# Nanobody design against a nucleotidyltransferase domain-containing protein

The target is a nucleotidyltransferase domain-containing protein from the Terrabacteria group.

Target sequence: MGPVLTPAIDALPDAMDRLIAAFDPIRIVMFGSHARGDARPDSDLDLLVVVPRMPDKRELAAAMLRSLRGIPANIEVIPTDPAEIARRGDMPGDVLRAALREGRTVYERSR

Starting nanobody, numbered sequentially along the chain: QVQLQESGGGLVQAGGSLRLSCAASGNISGIYMRGWYRQAPGKEREFVAAIYSTGFILYADSVKGRFTISRDNAKNTVYLQMNSLKPEDTAVYYCASNGRRYWGQGTQVTVSS

Folding the sequences together gives this model.
């Protein structure tokens, strides 16, 4: 069985539902090739997931990937929080800056 | 609890058009996504189209350019305009909210060759 059974973009609704239910994020931003419009059929789905507070970025990333287990698509998730965005979100060369500038917000919590 | 009610399904010749509607009622304040899935006999339910509260719209590749999702927020209703229909579009179409959280009862679309 190959690693890509469904185009990753078609998995976005399922991925978002799982991430929202498990982590109650403030915002989800799709970035990378899918947001730029130059994605290939086998391109990963790249998601920046903004949570209220992130004590351990690596543990949270692992938990998010586990919540997506079983989705037949290649999905990359980068967790972040407002404090990290304040520190790094405008730094040239930083992936957060790129994601926030080039990305498309696909979910934002009401308020 | 969210209630979703589909309408507009039916029988149509290949190349024809149909417009599906999905009205939402109940506790709708938490809805961030509204969309359409479909299920052909013997197949799993598959994604068709979605519109998010942010205004972001997403289509499955198989329907891109032929189907258009839209919404009327005053009526709490989303629409799926289906043009250039093909026999492989034959399925029960389900309205959904918040990914796969809430479902309507389904409406049959049959496209004859």
């Amino acid at each position: 069985m190959g690693p890509v059974l469904t185009p990753a973009i078609d998995a976005l609704p399922d991925a978002m539902d799982r991430l929202i239910a498990a982590f109650d994020p403030i915002r989800i931003v799709m970035f990378g090739s899918h947001a730029r419009g130059d994605a290939r059929p086998d391109s990963d789905l790249d998601l920046l997931v903004v949570v209220p507070r992130m004590p351990d970025k690596r543990e949270l990333a692992a938990a998010m990937l586990r919540s997506l287990r079983g989705i037949p698509a290649n999905i990359e998730v980068i967790p972040t929080d407002p404090a990290e965005i304040a520190r790094r979100g405008d730094m040239p060369g930083d992936v957060l800056r790129a994601a926030l500038r080039e990305g498309r917000t696909v979910y934002e919590r009401s308020r | 609890q969210v209630q979703l009610q589909e309408s507009g399904g039916g029988l149509v010749q290949a190349g024809g058009s149909l417009r599906l509607s999905c009205a939402a009622s109940g506790n709708i304040s938490g809805i961030y996504m509204r969309g359409w899935y479909r299920q052909a006999p013997g197949k799993e339910r598959e994604f068709v189209a979605a519109i998010y509260s942010t205004g972001f719209i997403l289509y499955a590749d198989s329907v891109k350019g032929r189907f258009t999702i839209s919404r009327d927020n005053a009526k709490n209703t989303v629409y799926l305009q289906m043009n250039s229909l093909k026999p492989e579009d034959t399925a029960v179409y389900y309205c959904a909210s918040n990914g796969r959280r809430y479902w309507g009862q389904g409406t049959q679309v049959t496209v004859s060759s």

All structures and binding outcomes here are computed, and none is measured.

## Round 1: Y52K

Against the starting design, the predicted outcome for Y52K is a large loss. The binder's Y52, in CDR2, rests against M16 on a target helix. With lysine, no reliable pose emerges, perhaps because a charge sits poorly on this nonpolar surface.

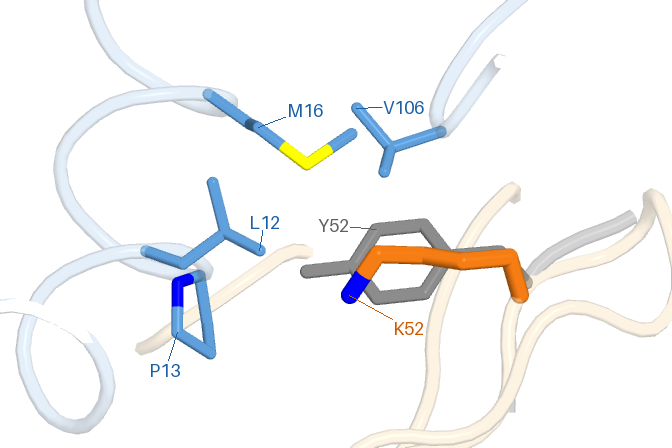
Y52K near target L12, P13, M16 and V106, with the old side chain gray, the new one orange and target residues blue. Throughout, dashed lines are the polar contacts of just the one model drawn; only those that persist from model to model count as bonds in the text.

## Round 2: Y52F

There is reason to expect that Y52F strengthens binding. The ring keeps target M16 and adds L12 and V106, so it now spans helix and strand. Nearby, binder Y32 gains M16 and T54 gains T105, while F56 loses L12. Removing the hydroxyl probably suits these hydrophobic neighbors. Y52F enters the working design.

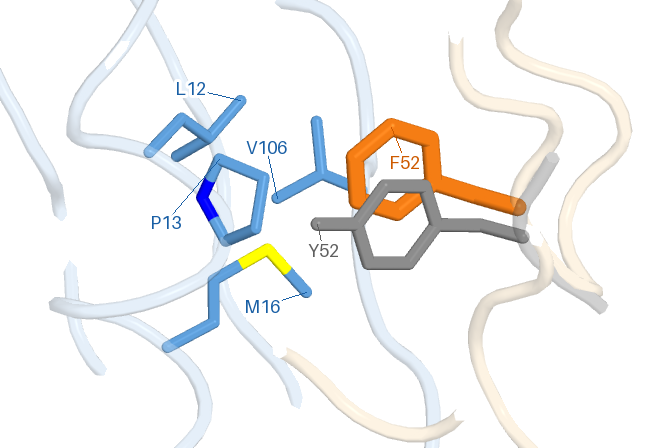
Y52F beside target L12, P13, M16 and V106.

## Round 3: F56S + R101K

Summary for F56S + R101K: a predicted setback. In CDR2, F56 lies against target M30, R104 and V106. Serine trades that packing for a hydrogen bond to the T105 backbone. Binder I57 adds a backbone hydrogen bond to R104, and T54 loses V106. In CDR3, R101's salt bridge to target D17 gives way to a glancing lysine contact. The new hydrogen bonds apparently fall short of covering the losses, but either change could be responsible.

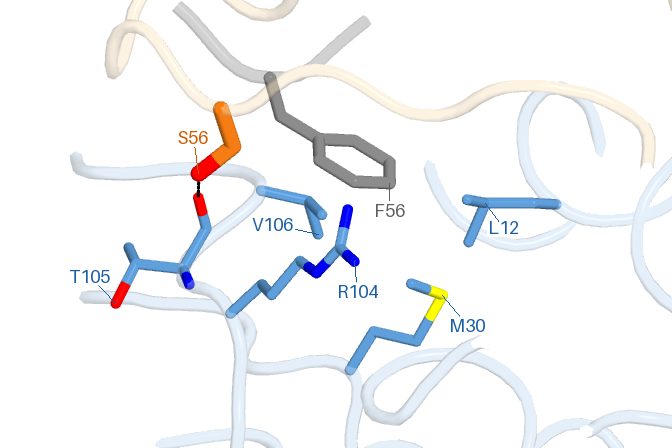
F56S among target L12, M30, R104, T105 and V106.

## Round 4: M33R + G99H

If M33R + G99H is made, binding is likely to be much poorer. M33 in CDR1 contacts target P13, while G99 in CDR3 only brushes P13 and D17. The variant cannot be placed with confidence. Larger, polar side chains may crowd the helix, though their separate effects are unknown.

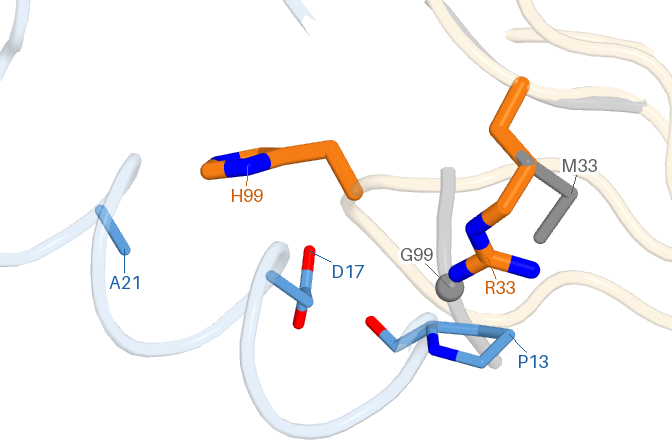
M33R + G99H laid onto the earlier design's pose, near target P13, D17 and A21.

## Round 5: T54S + R101K

With T54S + R101K, binding is expected to fall sharply relative to the working design. T54 in CDR2 hydrogen-bonds to the target's T105 backbone and packs against T105, V106 and Y107, while R101 pairs with D17. Both replacements are chemically conservative, yet no dependable pose remains to show which one matters.

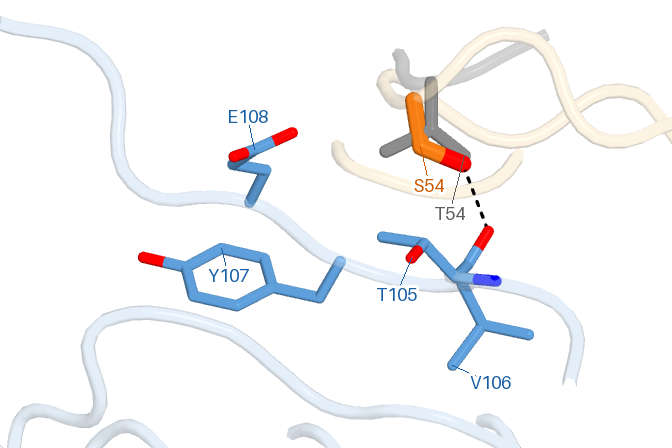
T54S beside target T105, V106, Y107 and E108.

## Round 6: F56W

The F56W variant's affinity is estimated to be far below that of the working design. Phenylalanine's fit against target M30, R104 and V106 gives way to an uncertain pose. Tryptophan is still aromatic, but its double ring may be the wrong size or shape for this patch.

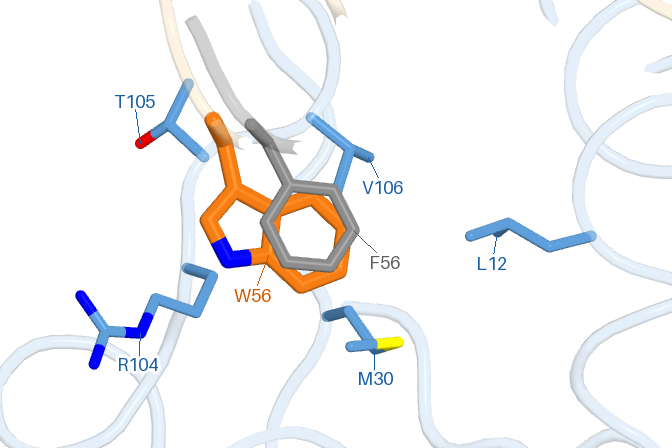
F56W among target L12, M30, R104, T105 and V106.

## Round 7: F56L + R100S

Relative to the working design, the predicted outcome for F56L + R100S is a heavy loss. Leucine replaces the ring on target M30, R104 and V106, and serine replaces a CDR3 arginine that only grazes D14. No convincing complex forms. The fuller contacts of F56 make it the likelier cause, although this pair cannot establish that.

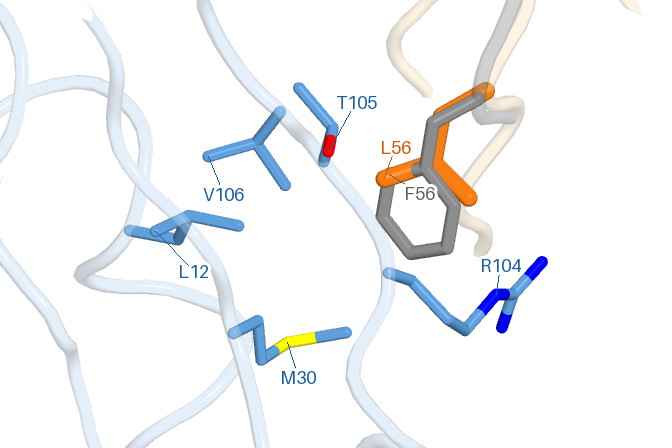
F56L among target L12, M30, R104, T105 and V106.

## Round 8: F52T + L58Y

There is reason to expect that F52T + L58Y leaves binding about the same. Threonine keeps target V106 but loses L12 and M16. Further along CDR2, tyrosine retains L58's contacts with I9 and L12 and adds P13. Binder M33 picks up M16, and R101 loses its D17 salt bridge. Gains and losses may cancel along the helix. The working design still carries only Y52F.

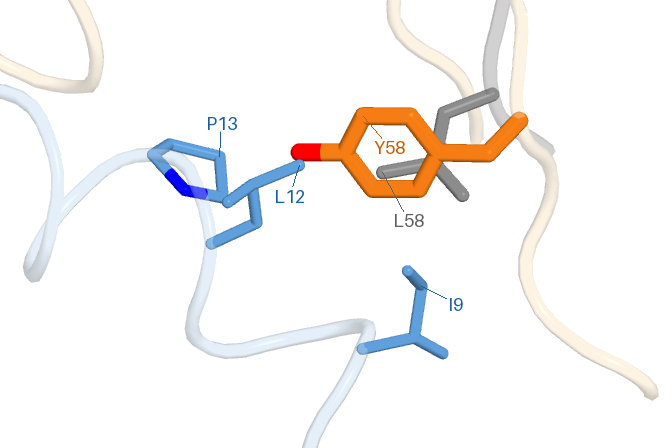
L58Y against target I9, L12 and P13.

## Round 9: T54S

Summary for T54S: a major predicted setback. Even without R101K, this change leaves no trustworthy pose. Serine keeps the hydroxyl that could bond to the target's T105 backbone but lacks threonine's methyl group. That methyl plausibly supports packing along T105, V106 and Y107 and holds the hydroxyl in position.

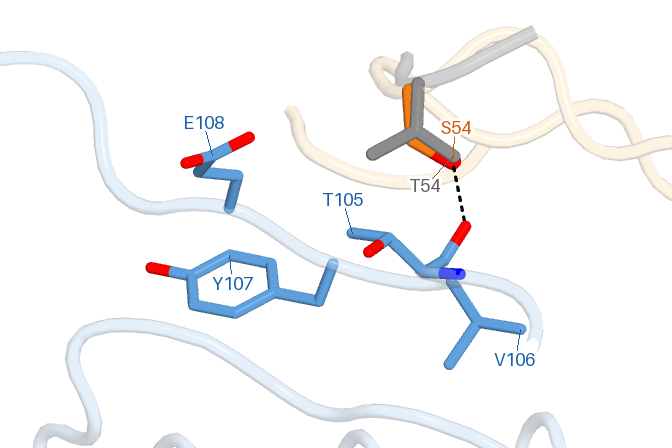
T54S beside the target's T105, V106, Y107 and E108.

## Round 10: Y32H + G99V

If Y32H + G99V is made, binding is likely to be better. In CDR1, histidine keeps tyrosine's hydrogen bond to target D17 and its contacts with I20 and Y107, while exchanging packing on M16 for packing on D17. Valine settles against P13, D14 and D17, which glycine hardly reaches.

Binder R100 gains a backbone hydrogen bond to D17 and contacts with D17 and R18, while R101 loses its salt bridge and F52 loses V106. Closer coverage of the helix may explain the gain, but neither change can claim it alone. Both join the working design.

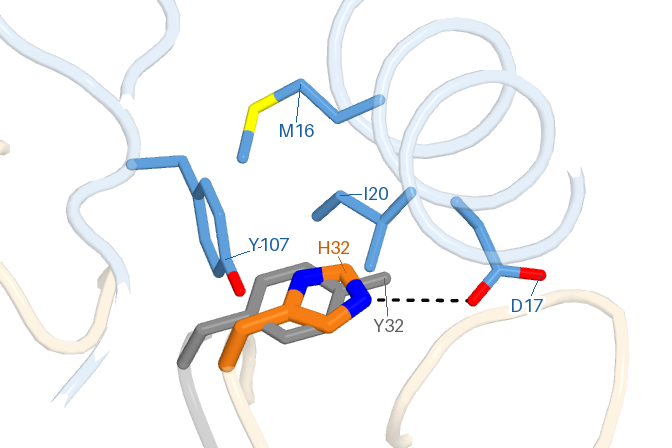
Y32H beside target M16, D17, I20 and Y107.

## Round 11: F52Y + V99G

With F52Y + V99G, binding is expected to drop steeply from that of the working design. Tyrosine touches the same target residues as phenylalanine now does: L12, P13 and M16. Glycine gives up valine's packing on P13, D14 and D17. Binder R100 leaves D17 and moves away from the like-charged R18, and R101 regains its salt bridge. The returning hydroxyl may be costly, as round 2 suggests, but the contacts do not explain so large a drop.

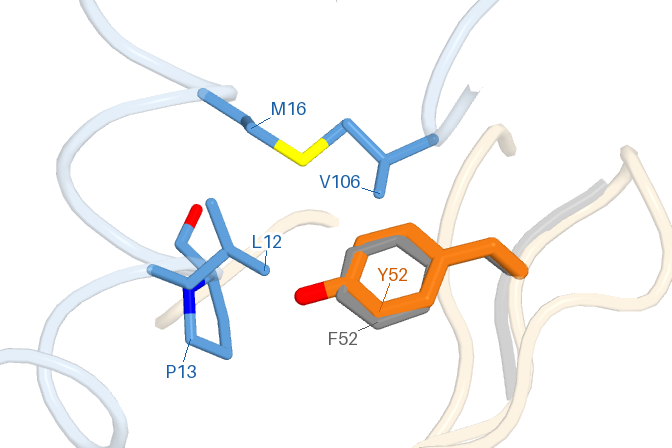
F52Y beside target L12, P13, M16 and V106.

## Round 12: F56L

The F56L variant's affinity is estimated to be much lower than that of the working design. Here leucine alone is enough to leave the pose unresolved. Taken with the serine and tryptophan variants, this suggests that target M30, R104 and V106 favor the shape of a single flat ring over hydrophobicity in general.

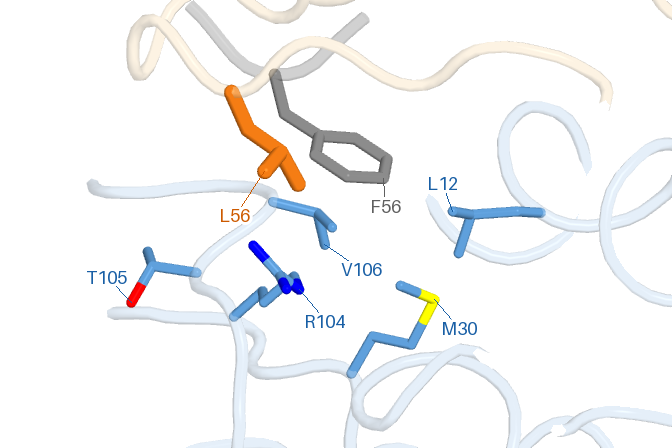
F56L near the target's L12, M30, R104, T105 and V106.

## Round 13: T54I

Compared with the working design, the predicted outcome for T54I is a loss. Isoleucine still contacts target T105 and V106, but loses Y107 and cannot make the hydrogen bond to the T105 backbone. Binder R100 also stops packing against D17. Serine keeps only the hydroxyl and isoleucine only the branching, so this position appears to need both.

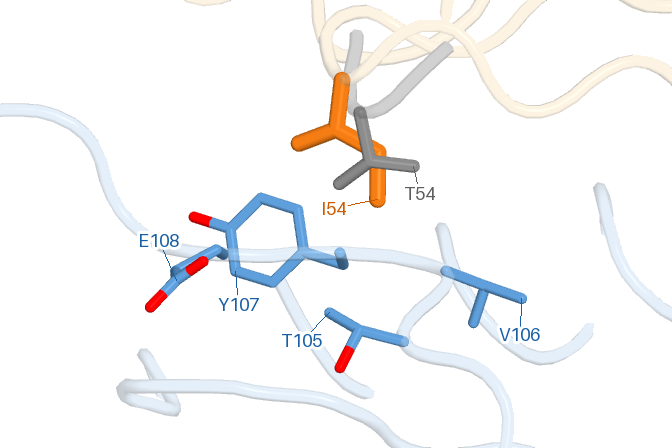
T54I beside target T105, V106, Y107 and E108.

## Round 14: M33F + V99I

There is reason to expect that M33F + V99I weakens binding. Phenylalanine keeps target P13 and adds M16, which binder H32 also gains. Isoleucine holds only D14, losing P13 and D17, and R100 loses both its hydrogen bond and its packing with D17. Added bulk may ease CDR3 off the helix, though either change could do this.

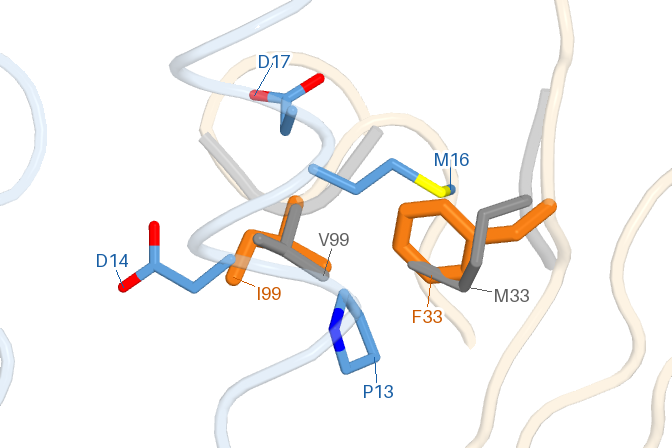
M33F + V99I against target P13, D14, M16 and D17.

## Round 15: L58S + V99Y

Summary for L58S + V99Y: a severe predicted setback. Serine removes the nonpolar side chain lying on target I9 and L12, and tyrosine puts a large ring where valine meets P13, D14 and D17. The binder has no well-defined placement. Lost packing, crowding or both could be the reason.

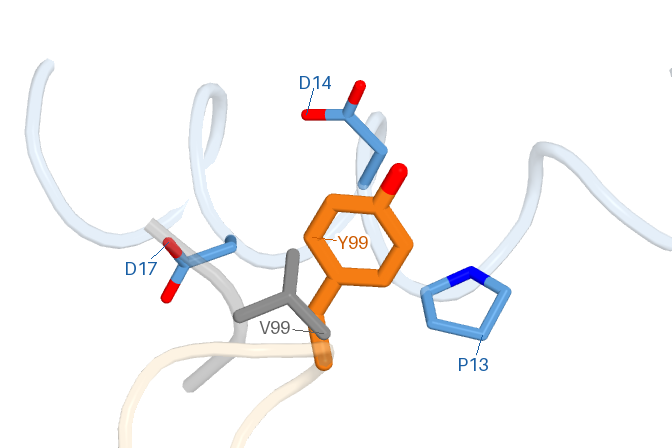
V99Y near target P13, D14 and D17.

## Round 16: L58I + V99G

If L58I + V99G is made, binding is likely to be far better. Isoleucine keeps target I9 and L12 and adds P13, while glycine only skims the helix. Binder R100 leaves D17 and the like-charged R18 to rest on D14, and R101 packs against D17 and restores the salt bridge.

Better nonpolar packing and charge pairing may work together. V99G also appears in round 11's large predicted loss, so its effect cannot be separated from its partner's. Both changes are kept.

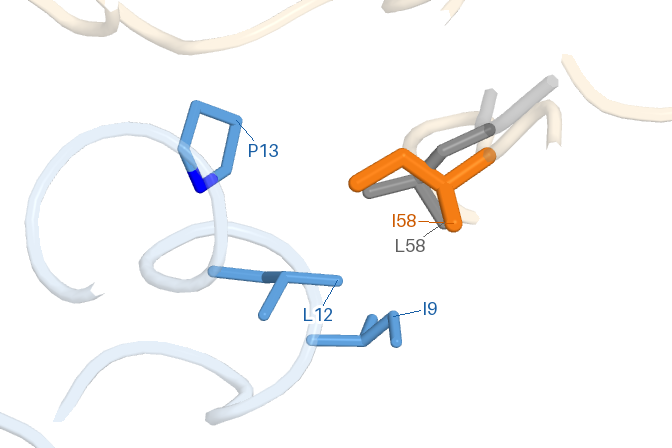
L58I against target I9, L12 and P13.

## The final design

The round 16 variant is the best overall, with a confidently modelled interface and far better predicted binding than the start. It carries Y32H + Y52F + L58I, with position 99 back to glycine.

Final sequence: QVQLQESGGGLVQAGGSLRLSCAASGNISGIHMRGWYRQAPGKEREFVAAIFSTGFIIYADSVKGRFTISRDNAKNTVYLQMNSLKPEDTAVYYCASNGRRYWGQGTQVTVSS

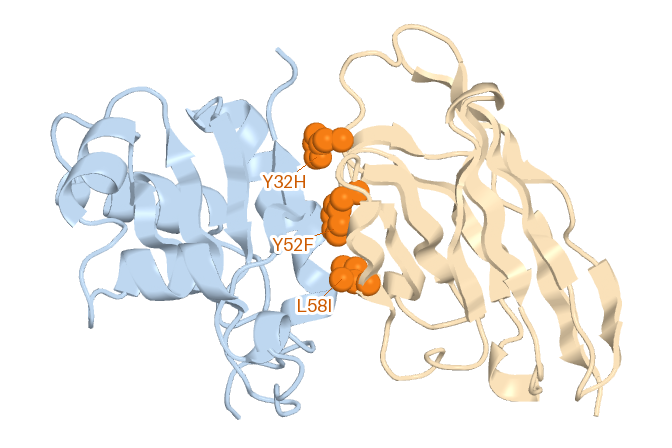
The final complex, with the target pale blue, the binder pale orange and side chains that differ from the start shown as orange spheres.

## What this target wants

The predictions favor a binder that covers both the target helix from I9 to A21 and the neighboring strands. On the strands, they favor threonine at binder position 54, for its hydrogen bond to the T105 backbone and its packing, and phenylalanine at 56, against M30, R104 and V106.

On the helix, they favor nonpolar side chains over I9, L12, P13 and M16. Phenylalanine is preferred to tyrosine at 52, and the best design pairs it with I58, M33 and framework F47, which contacts target D10 and P13. Target D17 suits polar partners: a hydrogen bond from binder H32 and a salt bridge from R101, with R100 resting on D14. Position 99 does best small, as glycine or valine depending on the other changes.

The predictions argue against lysine at 52, serine or isoleucine at 54, and leucine or tryptophan at 56. Serine at 56 or 58, lysine at 101, and bulkier residues at 33 or 99 also look unfavorable, though these appear only in paired changes.